Nanobody variants against 2-dehydro-3-deoxy-6-phosphogalactonate aldolase

Target aldolase sequence: MNHPGLQTAMAHCGLIAILRGIKPAEAEAVGNALYDAGFRLIEVPLNSPDPLASIRAMRAALPTDCLIGAGTGLNPDDCARVQDAGGELIVMPHRDAAVIRTAHQLGMES

Starting nanobody, numbered sequentially like the target: QVQLQESGGGLVQAGGSLRLSCAASGRTLSDYYVGWFRQAPGKEREFVTAIIWSLGSTNYADSVKGRFTISRDNAKNTAYLQMNSLKPEDTAVYYCAGKHIKSGGGGLNSWYWGQGTQVTVSS

Predicted starting complex, target first:
């Protein structure tokens, strides 16, 4: 199922905020700052420290019109973990068919 | 608490380059999200770019991606905006802004703002 907020987020800002190396303790405040700036699509690279905790913190703190996603270092098993943390989107600089298929099976955007 | 002062604005021909500086005083920028916004006449203030100071991670508006570069100099407590391949539509007042990474929400009013520097790109 396509996420209804993706179309709105792309129209509003047109780019993905990528939070390379963000730590969970920083996630809420940085997420709020990006939201203030007009970002409605935020990615936590999975090679960041404790990235699922950061995703969870941002999902809890940010309005639902801001999509929270994961990227970088993804494998298919990560899709379910990202979804459990409240992530809604998988962002891949490199296409990976297995990751795309798994995300679609879970109802996530890719 | 933190004070921000922009410099480096001016008049430049289309295709030219300009470098803006944002010097901070009162606090080091190490705990701040620091960025640049711009406002053209009759338009709302818009995001240009920002850097998470401690991490060095950057974000850019699509309209400037590939042409503008934000950078930092920790020792000088200063952020820079290198603007290349300038176009007339880049004409605006450019504002440096900072938000403490531990402050809560509150929209753009919760940010600290410089006074702005005019950039004019002639055809």
């Amino acid at each position: 199922m396509n996420h209804p907020g993706l179309q709105t987020a792309m129209a509003h800002c047109g780019l993905i905020a990528i939070l390379r190396g963000i730590k969970p303790a920083e996630a809420e405040a940085v997420g709020n700052a990006l939201y203030d700036a007009g970002f409605r699509l935020i990615e936590v690279p999975l090679n960041s420290p404790d990235p699922l905790a950061s995703i969870r913190a941002m999902r809890a703190a940010l309005p639902t019109d801001c999509l929270i996603g994961a990227g970088t270092g993804l494998n298919p098993d990560d899709c379910a973990r990202v979804q459990d943390a409240g992530g809604e989107l998988i962002v891949m600089p490199h296409r990976d068919a297995a990751v795309i298929r798994t995300a679609h099976q879970l109802g996530m955007e890719s | 608490q933190v004070q921000l002062q922009e410099s480096g604005g001016g008049l430049v021909q289309a295709g030219g380059s300009l470098r803006l500086s944002c010097a901070a005083s009162g606090r080091t920028l190490s705990d701040y999200y620091v960025g640049w916004f711009r406002q053209a006449p009759g338009k709302e203030r818009e995001f240009v770019t920002a850097i998470i100071w401690s991490l060095g991670s950057t974000n850019y508006a699509d309209s400037v991606k590939g042409r503008f570069t934000i950078s930092r100099d920790n020792a000088k407590n200063t952020a820079y905006l290198q603007m290349n391949s300038l176009k007339p539509e880049d004409t605006a007042v450019y504002y440096c802004a900072g938000k403490h990474i531990k402050s809560g929400g509150g929209g753009l009013n919760s940010w600290y703002w410089g006074q702005g520097t005019q950039v004019t790109v002639s055809s």

All structures and binding effects here are computed, not measured, and may be mistaken.

1. What does changing the nanobody's leucine 108 to arginine do? Prediction: The variant ranks worse than the starting design. Leu108, in the CDR3 loop, rests against target Asp36. Arginine could in principle pair with that acid, but the model finds no reliable binding arrangement, so an opposite charge nearby does not appear to be enough.

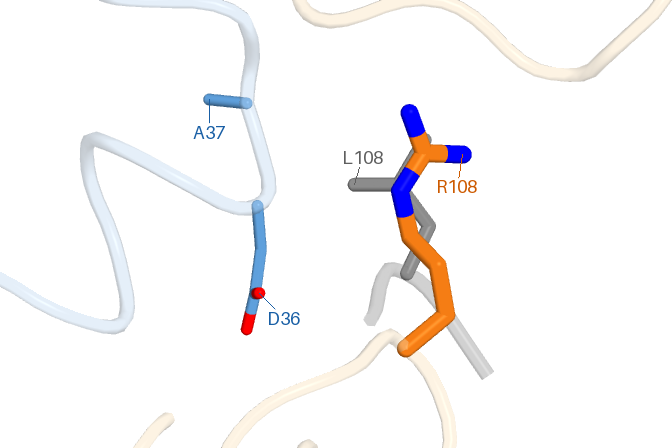
Leucine 108 to arginine near target Asp36 and Ala37, with the old side chain gray, the new one orange and target residues blue. The close-ups each come from a single predicted structure, whose polar contacts are dashed; some don't hold up in repeat predictions, and the text doesn't count them.

2. How do asparagine 59 to leucine and isoleucine 101 to phenylalanine fare together? Prediction: The calculation disfavors the pair. Asn59 in CDR2 lies against target Phe39, and Ile101 in CDR3 against target Glu26 and Val30. Both replacements are hydrophobic, yet the complex becomes uncertain, and either mutation could be responsible.

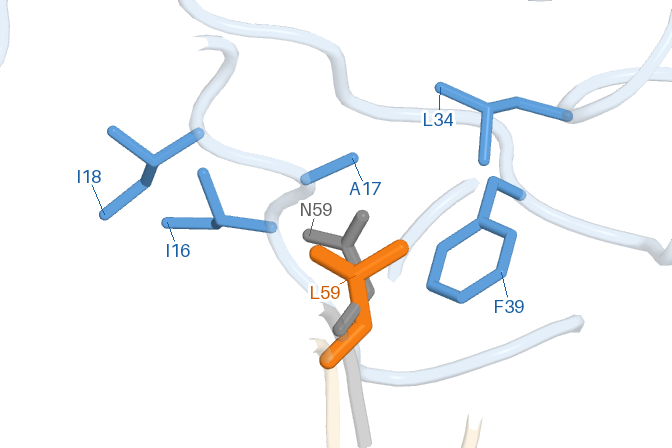
Asparagine 59 to leucine, with target Ala17, Ile18, Leu34 and Phe39.

3. What follows from lysine 102 to leucine, glycine 107 to tyrosine and tryptophan 111 to arginine, all in CDR3? Prediction: Binding is less likely, by the model, and no dependable pose emerges. Lys102 only grazes target Ala29, but the Gly107 backbone and Trp111 both hydrogen-bond to target Asp36, and Trp111 also covers target Ala33. Disturbing those bonds is a plausible cause.

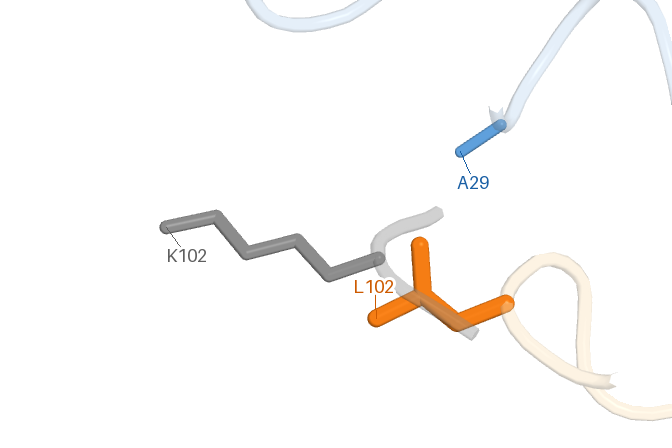
Lysine 102 to leucine beside target Ala29.

4. What happens with glycine 106 to tyrosine alone? Prediction: It ranks worse. Gly106 in CDR3 makes only slight contact with target Asp36, and with tyrosine the nanobody has no clear placement. A large ring may be hard to accommodate next to the hydrogen-bonding backbone of binder Gly107.

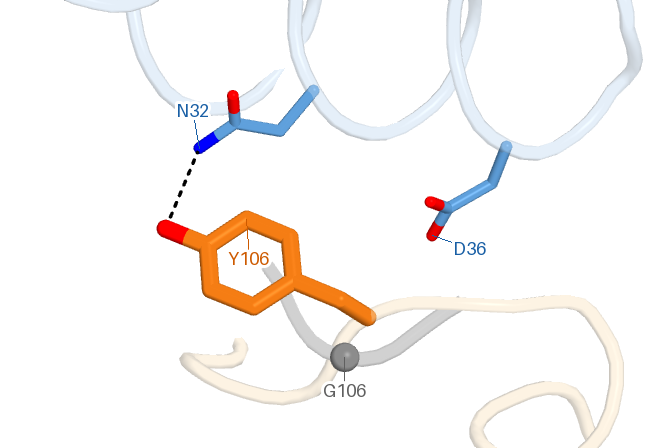
Glycine 106 to tyrosine, with target Asn32 and Asp36.

5. What about asparagine 59 to tyrosine with lysine 102 to leucine? Prediction: The calculation favors this variant, which becomes the working design. Where Asn59 meets only target Phe39, Tyr59 lies against target Ala17, Leu34 and Phe39 and hydrogen-bonds to the backbone of target Ile18. An aromatic ring with a polar tip suits such a hydrophobic patch with an available backbone group. Leu102 makes no lasting contact, so tyrosine is the likelier contributor, though it is not tested alone. Binder Phe47 replaces Asp62 against target Leu15, while binder Leu55 leaves target Gly21 and binder Ser57 loses its bond to the target Arg20 backbone.

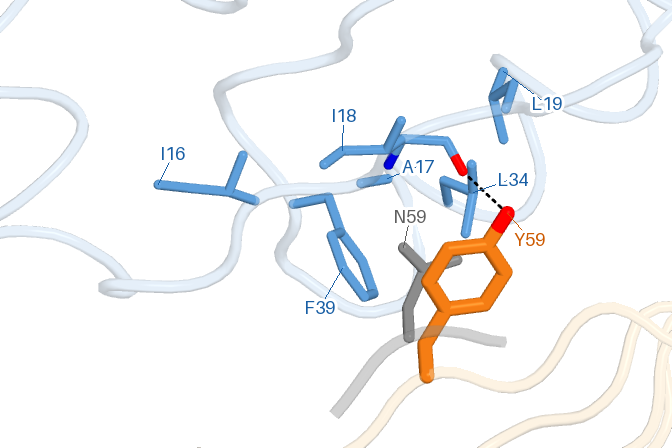
Asparagine 59 to tyrosine among target Ala17, Ile18, Leu34 and Phe39.

6. How does the working design respond to isoleucine 101 to methionine and glycine 104 to glutamine? Prediction: It becomes far less likely to bind, by the model, with no trustworthy pose. Ile101 now just brushes target Ala29, and Gly104 skims target Asn32 and Asp36. Such light contacts do not explain the drop; a change in CDR3 shape might.

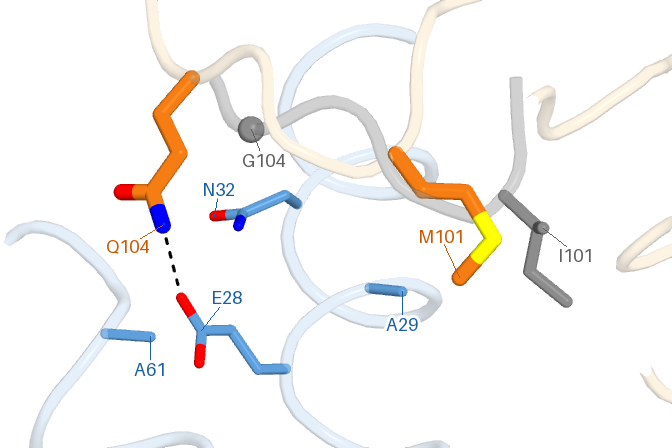
Glycine 104 to glutamine and isoleucine 101 to methionine, with target Glu28, Ala29, Asn32 and Ala61.

7. What is the effect of glycine 106 to isoleucine? Prediction: The variant ranks worse than the working design. In place of glycine's faint touch on target Asp36, Ile106 nestles against target Asn32, Tyr35 and Pro63. The binder's Gly105 backbone gains a hydrogen bond to target Asn32 and its Leu108 settles on target Asp36, while its Phe47 leaves target Leu15. Added contacts evidently need not improve a design.

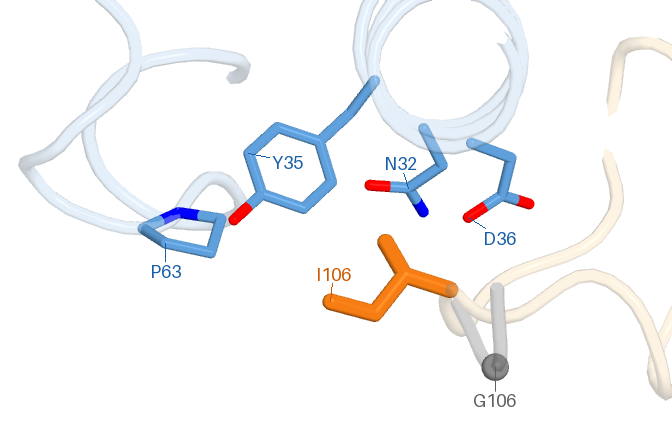
Glycine 106 to isoleucine, with target Asn32, Tyr35, Asp36 and Pro63.

8. What comes of tyrosine 33 to aspartate, glycine 104 to alanine and leucine 108 to phenylalanine? Prediction: The set is strongly disfavored by the calculation and yields no convincing complex. Tyr33 in CDR1 covers target Ala29, Val30 and Ala33, whereas the other two positions touch only lightly around target Asp36. Burying a charge against those nonpolar helix residues is probably costly.

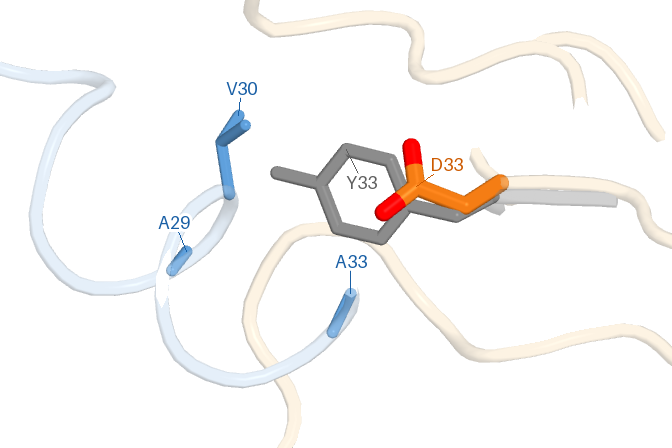
Tyrosine 33 to aspartate, overlaid on the earlier pose with target Ala29, Val30 and Ala33.

9. And tyrosine 33 to tryptophan, leucine 55 to lysine and glycine 105 to alanine? Prediction: This combination ranks worse, and its placement is unresolved. Tryptophan may be too bulky for the spot Tyr33 occupies over target Ala29, Val30 and Ala33. Leu55 in CDR2 hardly reaches target Glu26, and Gly105 skims target Asn32 and Asp36, but neither mutation can be cleared.

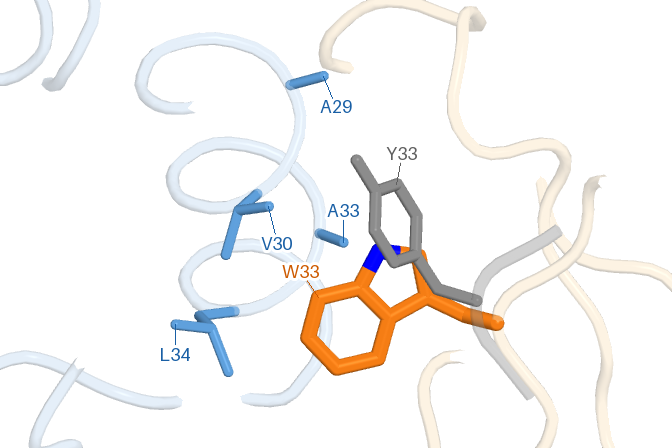
Tyrosine 33 to tryptophan, with target Ala29, Val30, Ala33 and Leu34.

10. What does serine 110 to asparagine do? Prediction: By the model, binding becomes much less likely. Ser110 in CDR3 sits at the edge of target Asp36, and with asparagine no reliable pose is found. That marginal contact does not account for so large an effect.

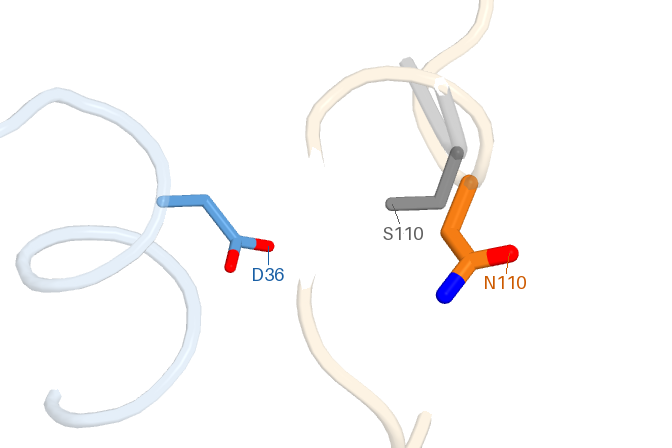
Serine 110 to asparagine beside target Asp36.

11. How do tyrosine 33 to glutamate, leucine 55 to tyrosine and leucine 108 to phenylalanine perform? Prediction: They rank far worse, leaving the complex undefined. The two leucines only brush the target, at Glu26 and at Asp36 and Ala37 respectively. Glutamate again offers an acid to the nonpolar surface under binder Tyr33, though the Phe108 shared with variant 8 could also be at fault.

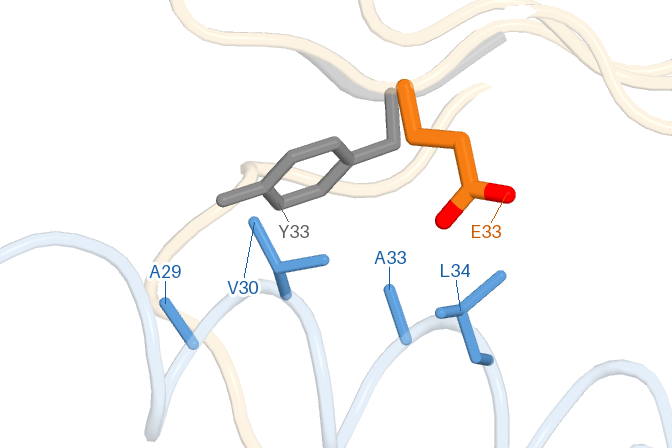
Tyrosine 33 to glutamate, overlaid on the earlier pose with target Ala29, Val30, Ala33 and Leu34.

12. What if tyrosine 33 to histidine joins glycine 104 to isoleucine and serine 110 to tryptophan? Prediction: The calculation strongly disfavors the trio and cannot place it with confidence. Histidine brings a more polar ring to target Ala29, Val30 and Ala33, while two small residues bordering target Asp36 become bulky. Either polarity or crowding could matter.

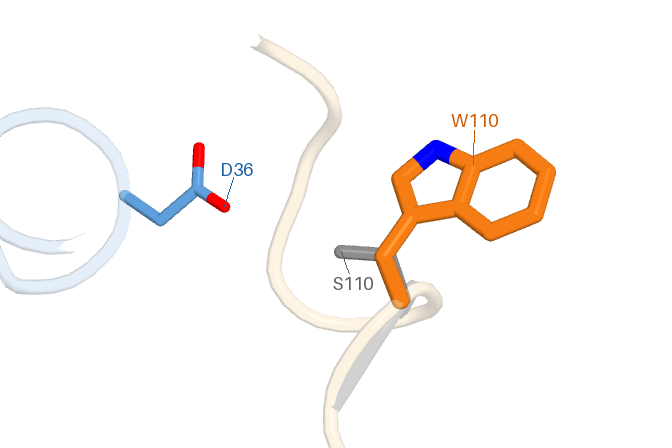
Serine 110 to tryptophan, overlaid on the earlier pose with target Asp36.

13. What results from glycine 107 to serine with tryptophan 111 to phenylalanine? Prediction: The variant is far less likely to bind, by the model, and lacks a settled pose. Both original residues hydrogen-bond to target Asp36, and Trp111 also leans on target Ala33 and Ala37. Phenylalanine lacks tryptophan's donor NH, and serine may restrict backbone angles open to glycine, so both bonds are plausibly at risk.

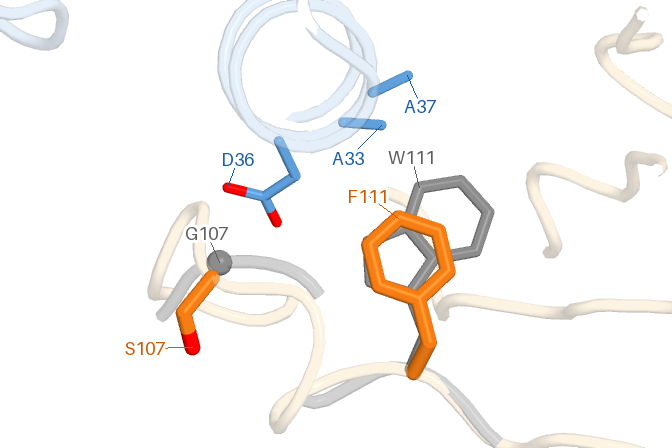
Tryptophan 111 to phenylalanine and glycine 107 to serine, overlaid on the earlier pose with target Ala33, Asp36 and Ala37.

14. How does serine 103 to alanine compare? Prediction: It ranks far worse, with no credible binding arrangement. Ser103 has no persistent contact with the target, so the interface offers no explanation. Its hydroxyl might help organize CDR3.

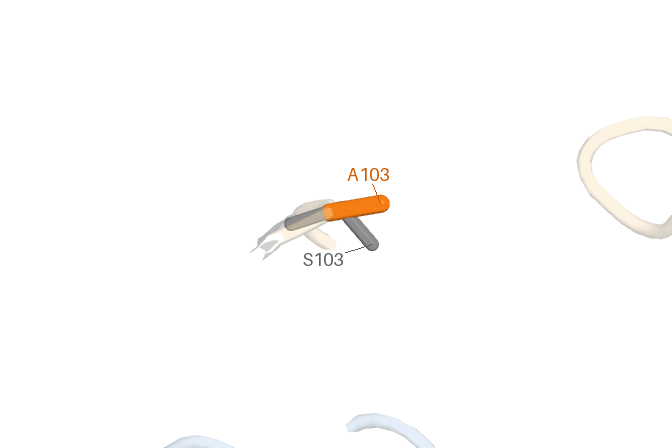
Serine 103 to alanine, with no target residue close enough to draw.

15. What about serine 57 to tryptophan and tyrosine 59 to alanine in CDR2? Prediction: This pair is heavily disfavored by the calculation, and the pose becomes uncertain. Ser57 holds no steady contact, but alanine can neither span target Ala17, Leu34 and Phe39 nor reach the target Ile18 backbone as Tyr59 does. That loss is the likelier cause, although tryptophan's bulk may contribute.

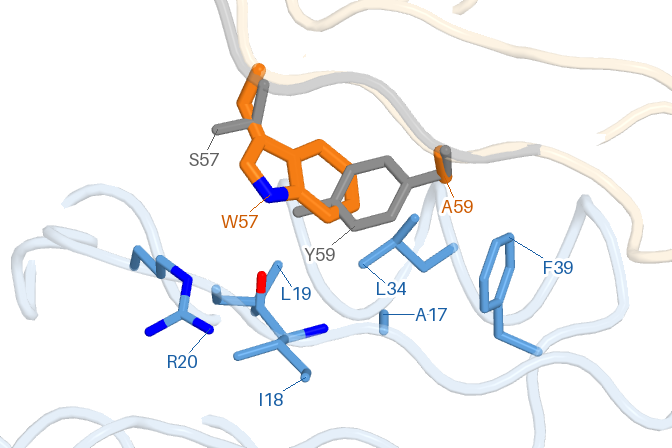
Tyrosine 59 to alanine and serine 57 to tryptophan, overlaid on the earlier pose with target Ala17, Ile18, Arg20, Leu34 and Phe39.

16. Where do tyrosine 33 to glutamine and tyrosine 59 to arginine lead? Prediction: Binding is much less likely, by the model, and no firm pose remains. The tyrosines cover largely nonpolar target patches, around Val30 and Ala33 and around Leu34 and Phe39. An amide and a positive charge are probably poor matches for them.

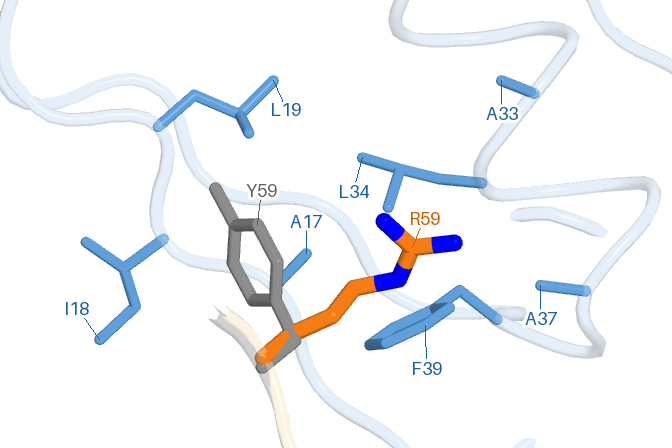
Tyrosine 59 to arginine, overlaid on the earlier pose with target Ala17, Ile18, Leu34 and Phe39.

17. What happens with tyrosine 33 to leucine, glycine 106 to isoleucine and asparagine 109 to aspartate? Prediction: The variant ranks better and becomes the working design. Leu33 trades tyrosine's contacts with target Ala29 and Val30 for Leu34 while keeping Ala33, a sensible nonpolar match. Ile106 again meets target Asn32, Tyr35 and Pro63, and CDR3 position 109 has no steady contact before or after. Binder Leu55 gains target Gly21 and Ile22, and binder Ile101 gains target Glu26. Binder Phe47 leaves target Leu15, and binder Lys99 loses a salt bridge to target Asp36. Since Ile106 alone ranks worse, the gain appears to need one or both companion mutations.

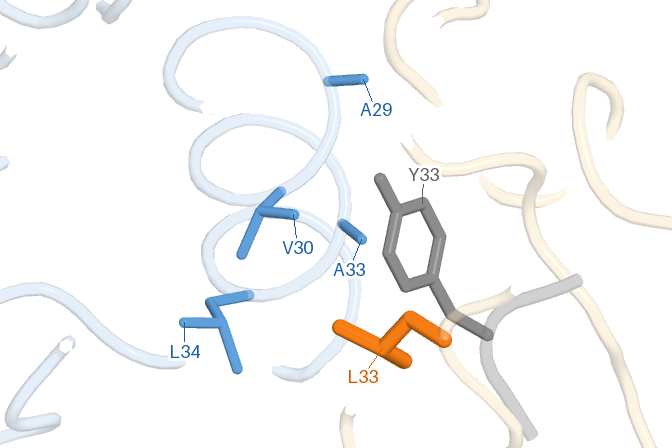
Tyrosine 33 to leucine, with target Ala29, Val30, Ala33 and Leu34.

18. What does serine 110 to asparagine do in this background? Prediction: The calculation favors it, and it joins the working design. Asn110 gives up serine's slight touch on target Asp36, and binder Leu108 also stops resting there. These losses do not explain the gain. The same mutation ranks far worse in variant 10, so its effect seems to depend on the surrounding sequence.

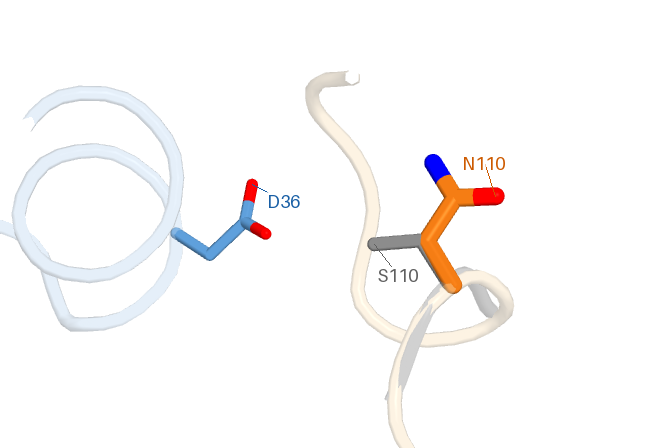
Serine 110 to asparagine near target Asp36.

19. What is the effect of lysine 99 to tyrosine? Prediction: The variant ranks far worse and has no dependable pose. Lys99 in CDR3 lies against target Ala33. A rigid ring may not fit where the flexible lysine does, and a positive charge near target Asp36 is also lost.

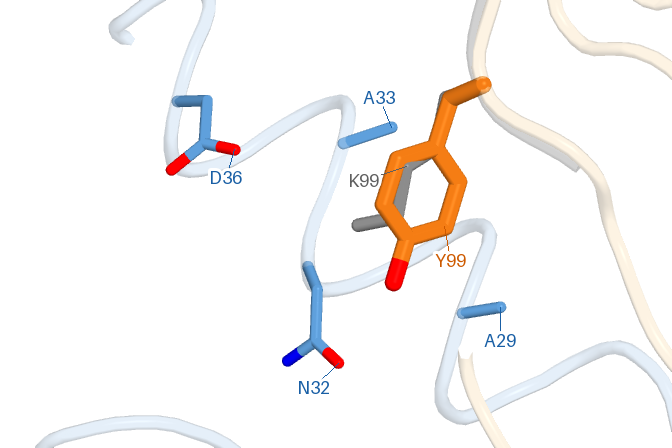
Lysine 99 to tyrosine, overlaid on the earlier pose with target Ala29, Asn32, Ala33 and Asp36.

Variant 18 is the best overall, ranking far better than the start, with a confidently predicted interface. It carries Leu33, Tyr59, Leu102, Ile106, Asp109 and Asn110.

Final nanobody sequence: QVQLQESGGGLVQAGGSLRLSCAASGRTLSDYLVGWFRQAPGKEREFVTAIIWSLGSTYYADSVKGRFTISRDNAKNTAYLQMNSLKPEDTAVYYCAGKHILSGGIGLDNWYWGQGTQVTVSS

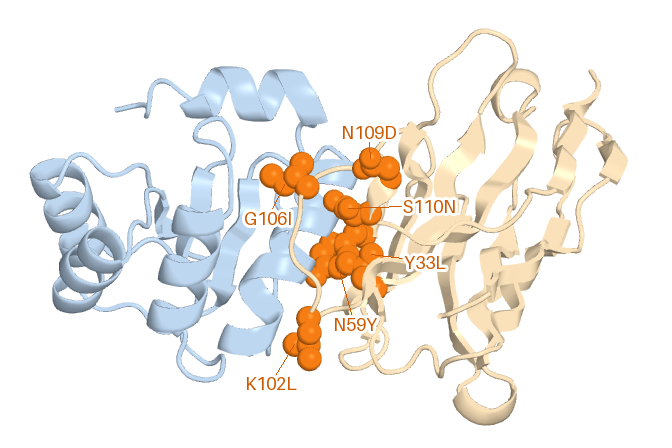
The whole final complex, with the target pale blue, the binder pale orange and side chains that differ from the start as orange spheres.

For this target, the predictions favor nonpolar cover for its helix around Ala33, with hydrogen bonds alongside. Binder Leu33, Lys99 and Trp111 meet target Ala33, binder Ile52 and Ile101 cover target Val30, and binder Leu102 reaches target Ala25 and Glu26. Position 59 suits tyrosine, whose ring lies on target Ala17, Leu34 and Phe39 while it bonds to the target Ile18 backbone. Binder Phe47 adds cover at target Ala37 and Phe39, and binder Leu55 at target Gly21 and Ile22.

In CDR3, the predictions favor keeping Trp111 and the Gly107 backbone bonded to target Asp36, and the Gly105 backbone to target Asn32. Ile106 and Asn110 are favored only in the company of other mutations. The calculations argue against tyrosine at binder positions 99 or 106, arginine at 108 and alanine at 103. Variants with polar or charged replacements at 33, or without the tyrosine at 59 once it is in place, also rank worse, though always with other mutations sharing the blame.